# Tuning a minibinder against a DUF5625 protein

The site on this DUF5625 domain-containing protein from Morganellaceae poses a problem of mixed chemistry. Aromatic and other greasy side chains lie beside acidic residues and glycine-containing loops, so a binder has to cover nonpolar surface without stranding polar groups that would otherwise bond to water.

Target sequence: MKVLQAHERFKNWRNIIIFMSCTLLMACSKYIDIYKPIDVSKSGQSVKFDFEISKEGNYQFALLFDTGDDYDEMKRRFKLFGSIYESGVKSPVSLRLVRNGQIFFDEKINAGGYGWGRAFYYGEKFINTAAREIKTLELPPGGYSAVITTLEDVPAFNGIESFVEFTYYDPKI

Starting binder, 73 residues: MKKLILRIKNDETGEELVFTFDEFKEKYKEVFGIDIKKDLSKEEIKRNGLYFMFAAYGEIPEEIDVEEVEEED

Modelled complex:
């Protein structure tokens, strides 16, 4: 995923001359792309994580569901998650954000419907997931604490490995 | 030389999507932004083809075949 550099001003050629004596070998800035395991089949399951926003913009919380490693089970799960043909099973959650010590967002969300695919490595394990939106928010700079909590038992999701994802979201066109 | 071909069939319309595995890897990278594993079995390729159709299009295809074909020079 490519993220536009926050620094949109183009450097003057004078700045190039000043740089001749300096080599900036920085570790790549980490874009926010956080994955946390959660069991969405059980009520009262929580994930909590802290993060720092330095660039105001749009950010997204999503649920990711492992699609499995068996062809027939994958088809079963796709119907459960939702497709263009069938409504999926909802996953009710709450999302609470505290920014700089104050409640910024605190709502219940009935996450559901067909979304998109998200493939990633969790540790060394390659995982194909089906994703659905929890909430997309414009977040100003600050220190944040997020808590996502499952609100209901959803037995249909028993045994399906699931994650909360938090990412910088650029909905360009 | 041999190469792998994915055939993804829509039994209702008779339409077929056909990829070489190299083309499929490129499309997978384009859609998901991550490289698929290089050394996949035919069964793993079928599972990834199924995932791709669902994840990119919301489709659950009836049939996916993977076959080896001879490459001519």

All structures and effects described here come from computation, and none has been confirmed by experiment.

At the start, the binder's second helix lies against a target helix and the neighboring strands, while its first helix and loops reach the edges of the site. Each design mutates the parent sequence, meaning the best binder so far. Target residues are labeled as such, and all others belong to the binder.

Design 1. Phe32Tyr adds a hydroxyl to a first-helix ring that rests on target Gly117. Predicted binding is about the same, so the parent sequence stays. The binder shifts and Tyr32 finds no steady partner, suggesting that the original contact is dispensable.

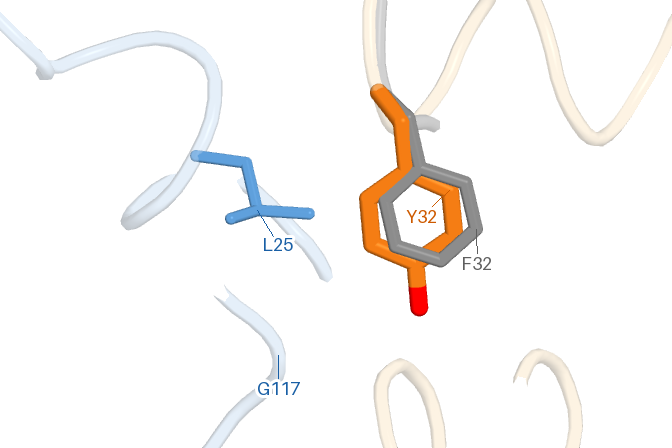
Phe32Tyr near target Leu25 and Gly117, with the old side chain in gray, the new one in orange and target residues in blue. Dashes in these pictures mark polar contacts in a single prediction; only those that persist from model to model count as bonds in the text.

Design 2. Tyr51Leu replaces a second-helix residue that packs against target Thr67, Asn128 and Thr129 and hydrogen bonds to the backbone of target Arg118 and Thr129. Expected affinity hardly changes, and the mutation is set aside. In a shifted pose, Leu51 touches only target Asn128. Tyrosine's hydrogen bonds may barely repay the cost of taking its hydroxyl out of water.

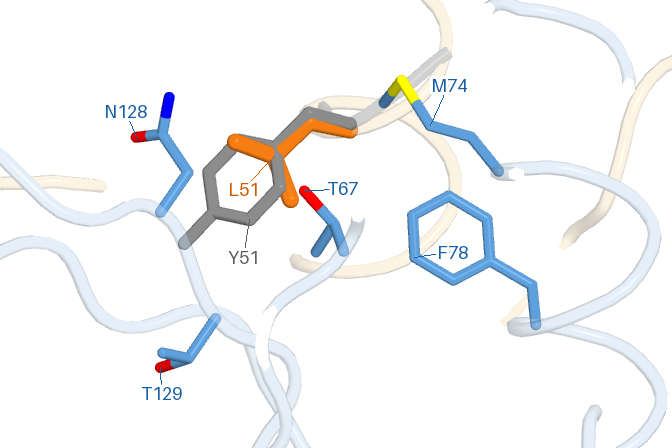
Tyr51Leu with target Thr67, Met74, Phe78, Asn128 and Thr129.

Design 3. Asp35Lys reverses the charge of a loop residue that grazes target Phe126. The modelled interface is no better or worse, and Asp35 stays. The pose moves, but Lys35 only brushes target Tyr121 and Phe126, apparently finding no partner for its charge.

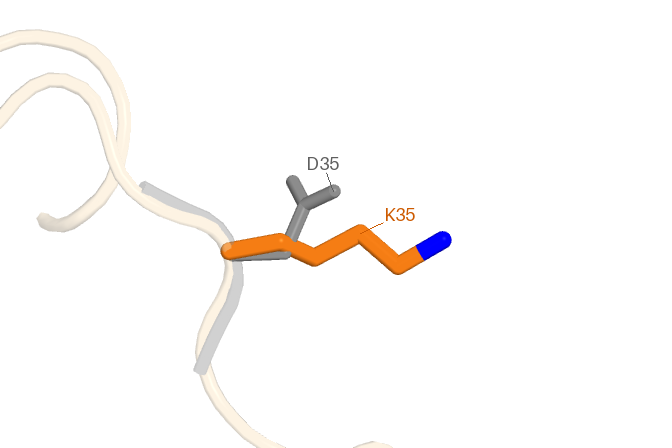
Asp35Lys, with no target residue close enough to draw.

Design 4. Arg47Pro alters a second-helix residue lying against target Asp69, Asp70, Tyr71 and Met74. Predicted binding is weaker, and the mutation is dropped. No confident pose emerges, so the cause is uncertain, but proline removes a positive charge beside two acids and lacks the backbone NH that helices normally use.

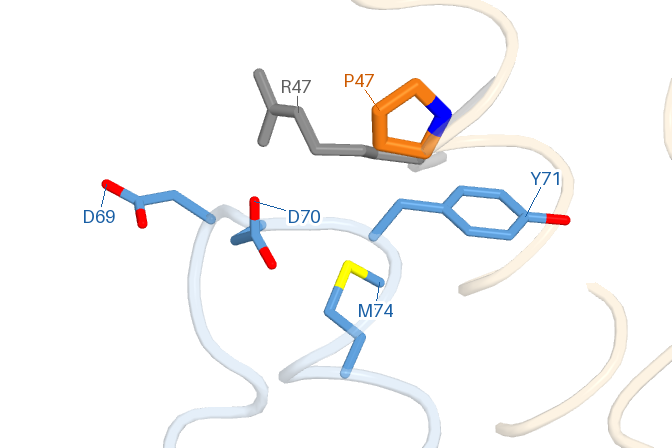
Arg47Pro laid onto the parent's pose, beside target Asp69, Asp70, Tyr71 and Met74.

Design 5. Glu12Tyr changes a loop residue with no steady target contact. It is expected to enhance affinity, and this design becomes the parent sequence. Tyr12 packs against target Tyr85 and Glu86 and hydrogen bonds to the latter. The ring probably extends the interface, and removing an acid near target Glu86 may also relieve repulsion.

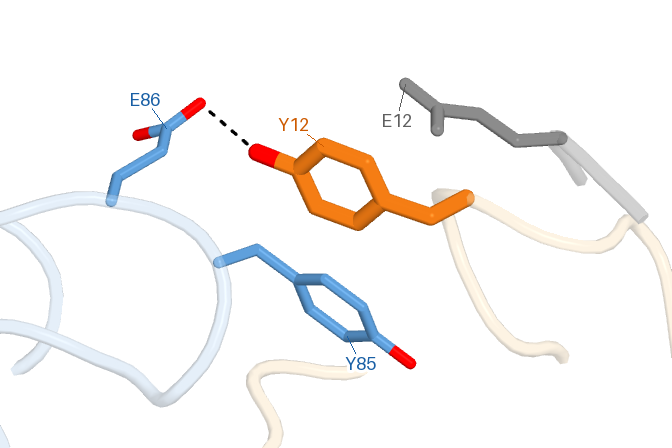
Glu12Tyr with target Tyr85 and Glu86.

Design 6. Arg47Pro is tried in the new parent, where arginine packs on the same target residues and also hydrogen bonds to the backbone of target Asp69. The modelled interface deteriorates, so Arg47 stays. Pro47 touches only target Asp69 and Met74, and Tyr12 loses hold of target Glu86. The lost reach and hydrogen bond are plausible causes, as is strain in the helix.

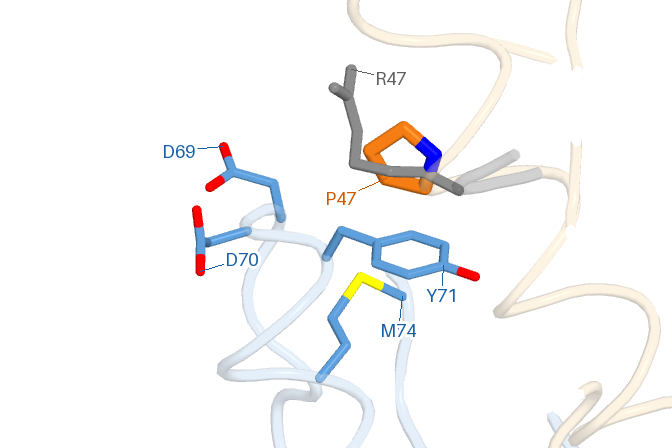
Arg47Pro with target Asp69, Asp70, Tyr71 and Met74.

Design 7. Asn10Asp puts a charge on a first-strand residue that just brushes target Tyr85. Predicted binding holds level, and the parent is retained. Asp10 has no steady contact, so there seems to be little at stake here in this parent.

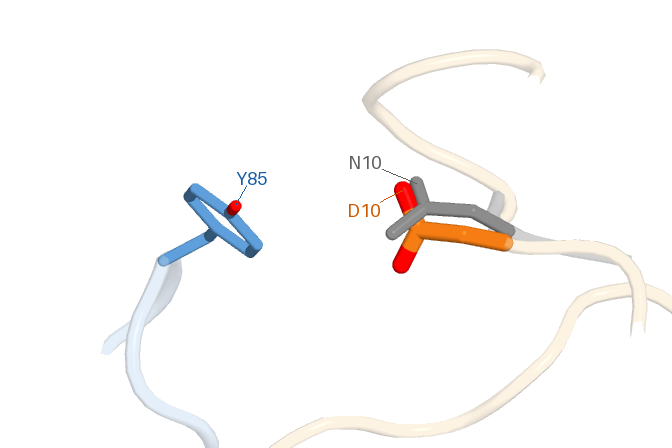
Asn10Asp near target Tyr85.

Design 8. Glu59Asp/Pro61Met changes the loop after the second helix, where Glu59 packs on target Ile84 and Pro61 makes a backbone hydrogen bond with target Lys75. Expected affinity is similar, and neither mutation is kept. In a shifted pose, both new residues pack on target Tyr85 and Asp59 hydrogen bonds to it. Tyr12 meanwhile loses target Glu86, so gains and losses may cancel.

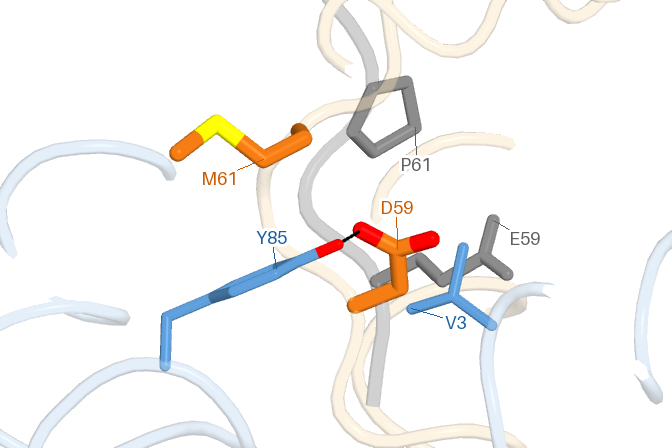
Glu59Asp/Pro61Met with target Val3 and Tyr85.

Design 9. Phe54Tyr adds a hydroxyl to a second-helix ring nestled against target Phe78, Phe81 and Ala130. This is predicted to strengthen binding, and the parent sequence takes it up. Tyr54 keeps target Phe78 and Ala130, exchanges target Phe81 for Tyr114, and hydrogen bonds to the backbone of target Gly82. It likely suits this spot by covering nonpolar surface while satisfying a backbone group.

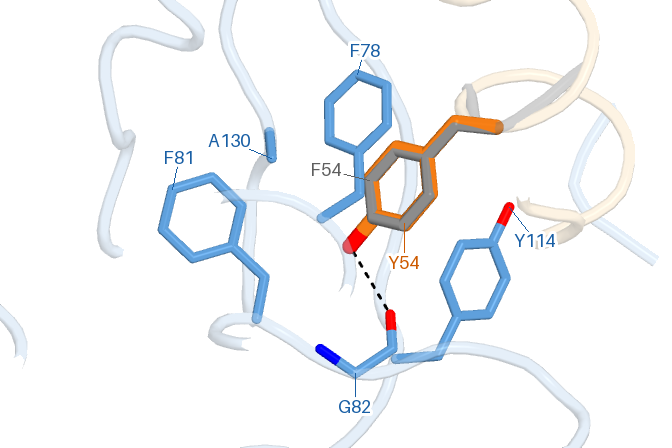
Phe54Tyr with target Phe78, Phe81, Gly82, Tyr114 and Ala130.

Design 10. Asp35Asn neutralizes a loop residue that now has no steady target contact. Predicted binding is essentially unchanged, and the parent stands. Asn35 makes no steady contact either. With the lysine result, this suggests that charge matters little here.

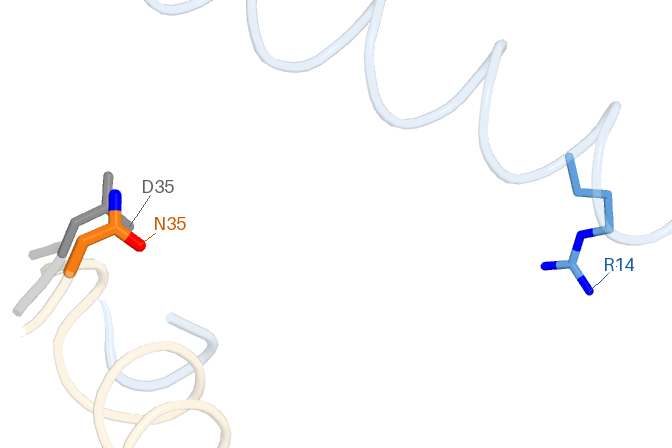
Asp35Asn near target Arg14.

Design 11. Leu50Arg/Tyr51Glu charges adjacent second-helix positions. Leu50 packs against target Tyr71, Met74, Lys75 and Phe78, while Tyr51 has the contacts described in design 2. Predicted binding is far weaker, and the pair is discarded. There is no confident pose to inspect. Arginine may be ill suited to leucine's greasy surroundings, and glutamate may be repelled by the target's nearby acidic loop, but their effects cannot be separated.

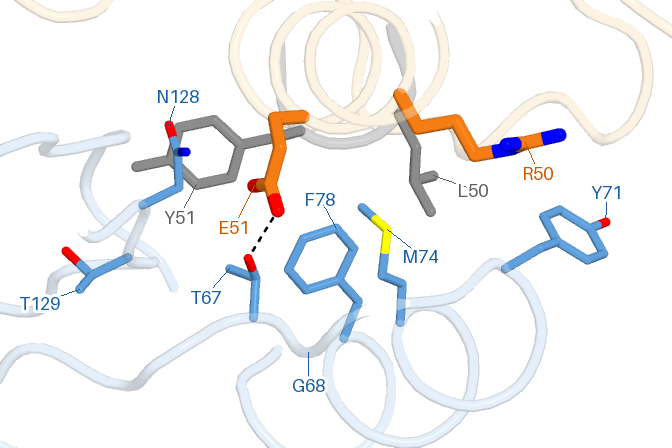
Leu50Arg/Tyr51Glu with target Thr67, Gly68, Tyr71, Met74, Phe78, Asn128 and Thr129.

Design 12. Ile64Val shortens a loop residue in glancing contact with target Tyr71. The modelled interface is about as good as before, and Ile64 stays. As the pose shifts, Val64 packs on target Tyr71 and bonds to it through the backbone. New contacts evidently need not bring a net gain.

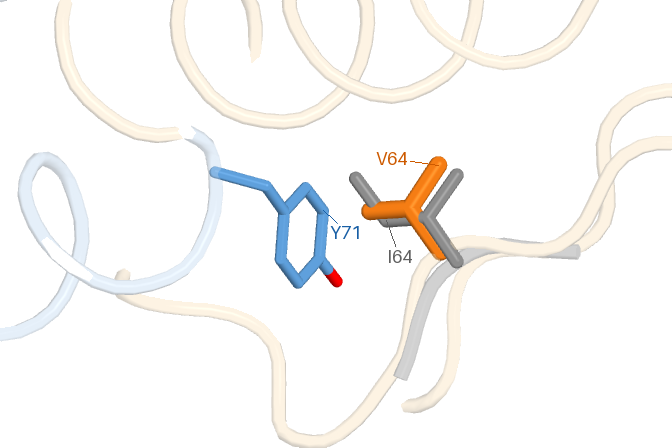
Ile64Val beside target Tyr71.

Design 13. Val31Thr/Ile34Phe changes a first-helix residue with no steady contact and a loop residue resting on target Phe126. Expected affinity stays level, so neither is adopted. The pose shifts, with Thr31 still unengaged and Phe34 on the same target ring. The larger side chain appears to find nothing more to grip.

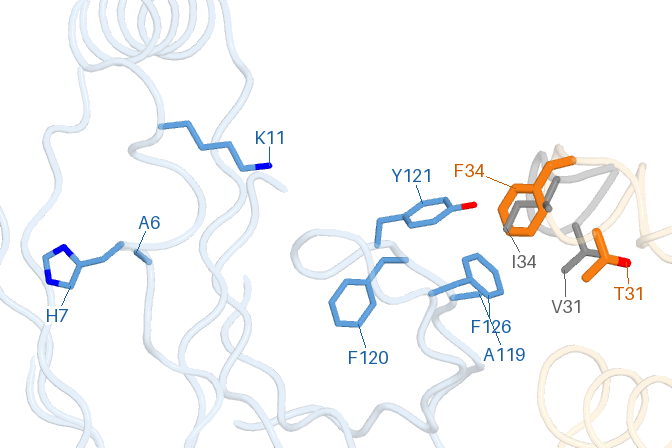
Val31Thr/Ile34Phe with target residues including Ala119, Tyr121 and Phe126.

Design 14. Arg47Lys swaps one long, positive side chain for another, where arginine bonds to the backbone of target Asp69 and packs on target Asp70, Tyr71 and Met74. Predicted binding is comparable, and arginine is retained. Lys47 preserves the hydrogen bond and most of the packing, and forms a salt bridge with target Asp69. Unlike proline, either residue can presumably lay its carbon chain along the target and offer a charge to the acidic loop.

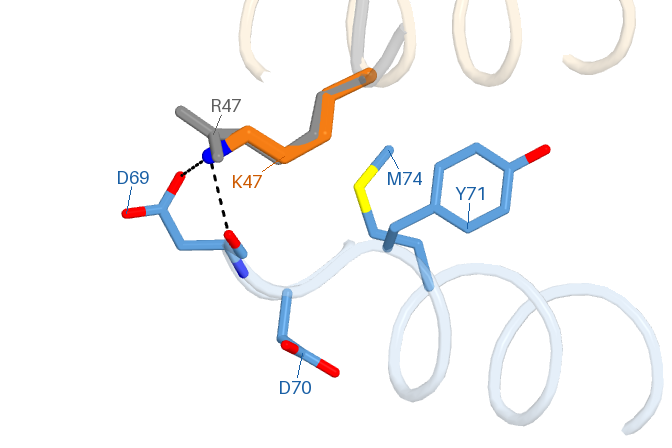
Arg47Lys with target Asp69, Asp70, Tyr71 and Met74.

Design 15. Ile34Ala trims the loop side chain that packs on target Phe126. Expected affinity scarcely moves, and the parent carries on. The binder shifts and Ala34 has no steady contact. Since both larger and smaller residues are tolerated, this position probably contributes little.

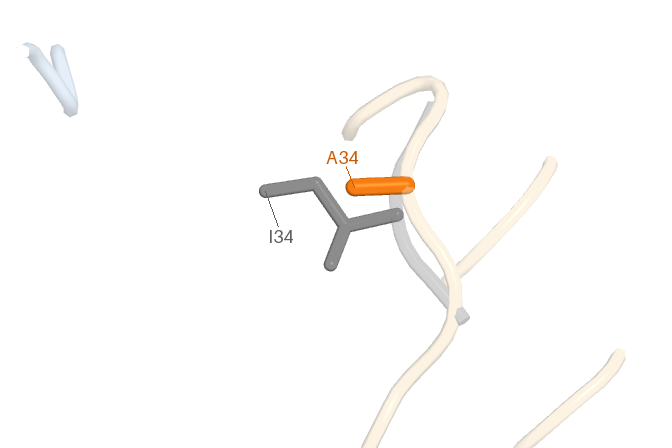
Ile34Ala, with no target residue close enough to draw.

Design 16. Lys2Leu/Tyr51Arg changes a first-strand residue with no steady contact, along with the tyrosine that packs on target Thr67, Asn128 and Thr129 and bonds to target backbone. The modelled interface improves, and both mutations enter the parent sequence. Arg51 hydrogen bonds to target Thr67 and the backbone of target Gly68, and packs on target Met74 and Asn128. Elsewhere, Glu62 gains a salt bridge with target Lys75, while Ala55 loses its backbone bond to target Gly117. Leu2 remains unengaged, so a positive hydrogen-bond donor beside the acidic loop is the likelier explanation, though neither mutation is tested alone.

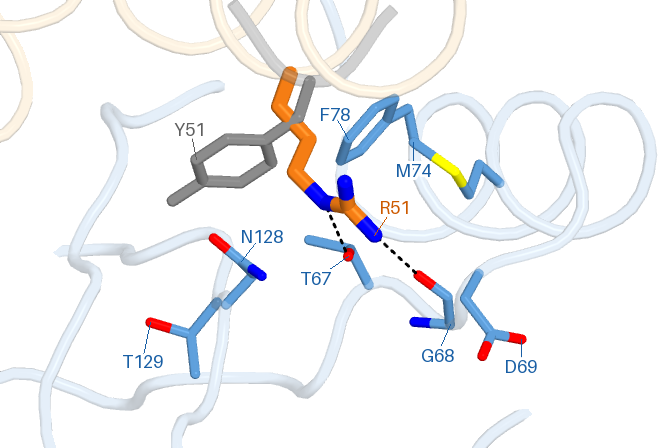
Tyr51Arg with target Thr67, Gly68, Asp69, Met74, Phe78, Asn128 and Thr129.

Design 17. Thr13Ile makes a loop residue greasier where it skims target Tyr85. It is expected to reduce affinity, so Thr13 stays. Ile13 has no steady contact, and farther away Pro61 and Glu62 lose backbone bonds to the target. The local contacts do not explain the result.

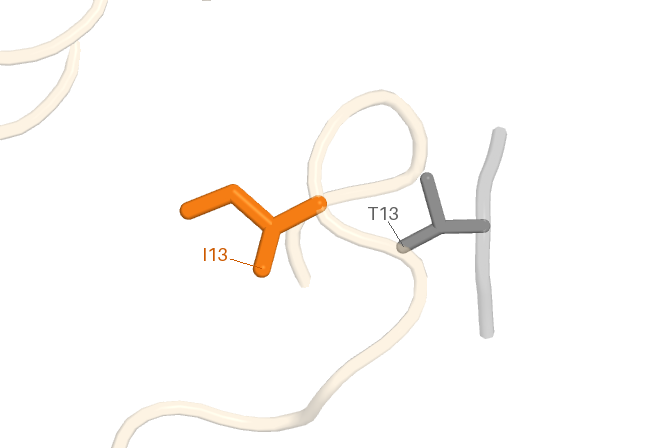
Thr13Ile, with no target residue close enough to draw.

Design 18. Tyr54Phe removes the hydroxyl from the residue that packs on target Phe78 and Ala130 and bonds to the backbone of target Gly82. The reversal is predicted to weaken binding, and Tyr54 is kept. Phe54 packs more widely, also reaching target Phe81, Gly82, Ser83 and Tyr114, but cannot make the hydrogen bond. Together with design 9, this suggests that the hydroxyl is worth more than the extra packing.

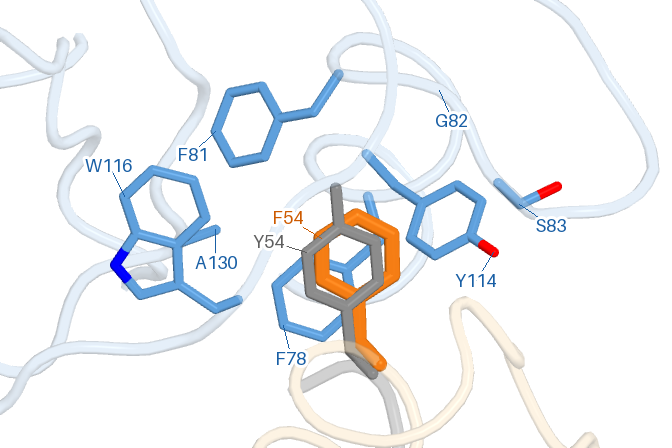
Tyr54Phe with target Phe78, Phe81, Gly82, Ser83, Tyr114, Trp116 and Ala130.

The best binder overall is design 16, carrying Lys2Leu/Glu12Tyr/Tyr51Arg/Phe54Tyr. Its modelled interface is confident, and its predicted binding is far stronger than that of the starting binder.

Final sequence: MLKLILRIKNDYTGEELVFTFDEFKEKYKEVFGIDIKKDLSKEEIKRNGLRFMYAAYGEIPEEIDVEEVEEED

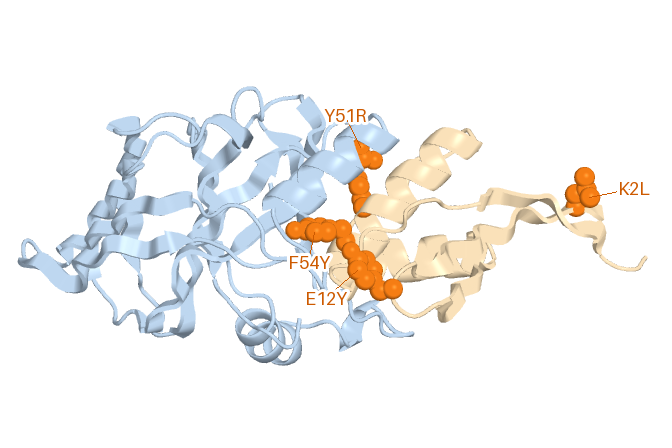
The final complex, with the target in pale blue, the binder in pale orange and side chains that differ from the start as orange spheres.

For this target, the predictions favor an interface carried by binder positions 47, 50, 51 and 54. Position 47 suits arginine or lysine, facing target Asp69 and Asp70. Leucine at 50 covers target Tyr71, Met74 and Phe78, although it is never varied alone. Arginine at 51 appears to suit target Thr67 and Gly68, with the caveat that it arrives alongside Leu2. The best-supported preference is tyrosine at 54, with its ring on target Phe78 and its hydroxyl reaching the backbone of target Gly82.

At the edge, the predictions favor tyrosine at 12, whose packing on target Tyr85 persists in the final model although its bond to target Glu86 does not. The loop from Gly58 to Ile64 adds backbone hydrogen bonds and packing, while positions 32, 34 and 35 tolerate the changes tried. The predictions argue against proline at 47, the pairing of Arg50 with Glu51, isoleucine at 13, and giving up the hydroxyl at 54.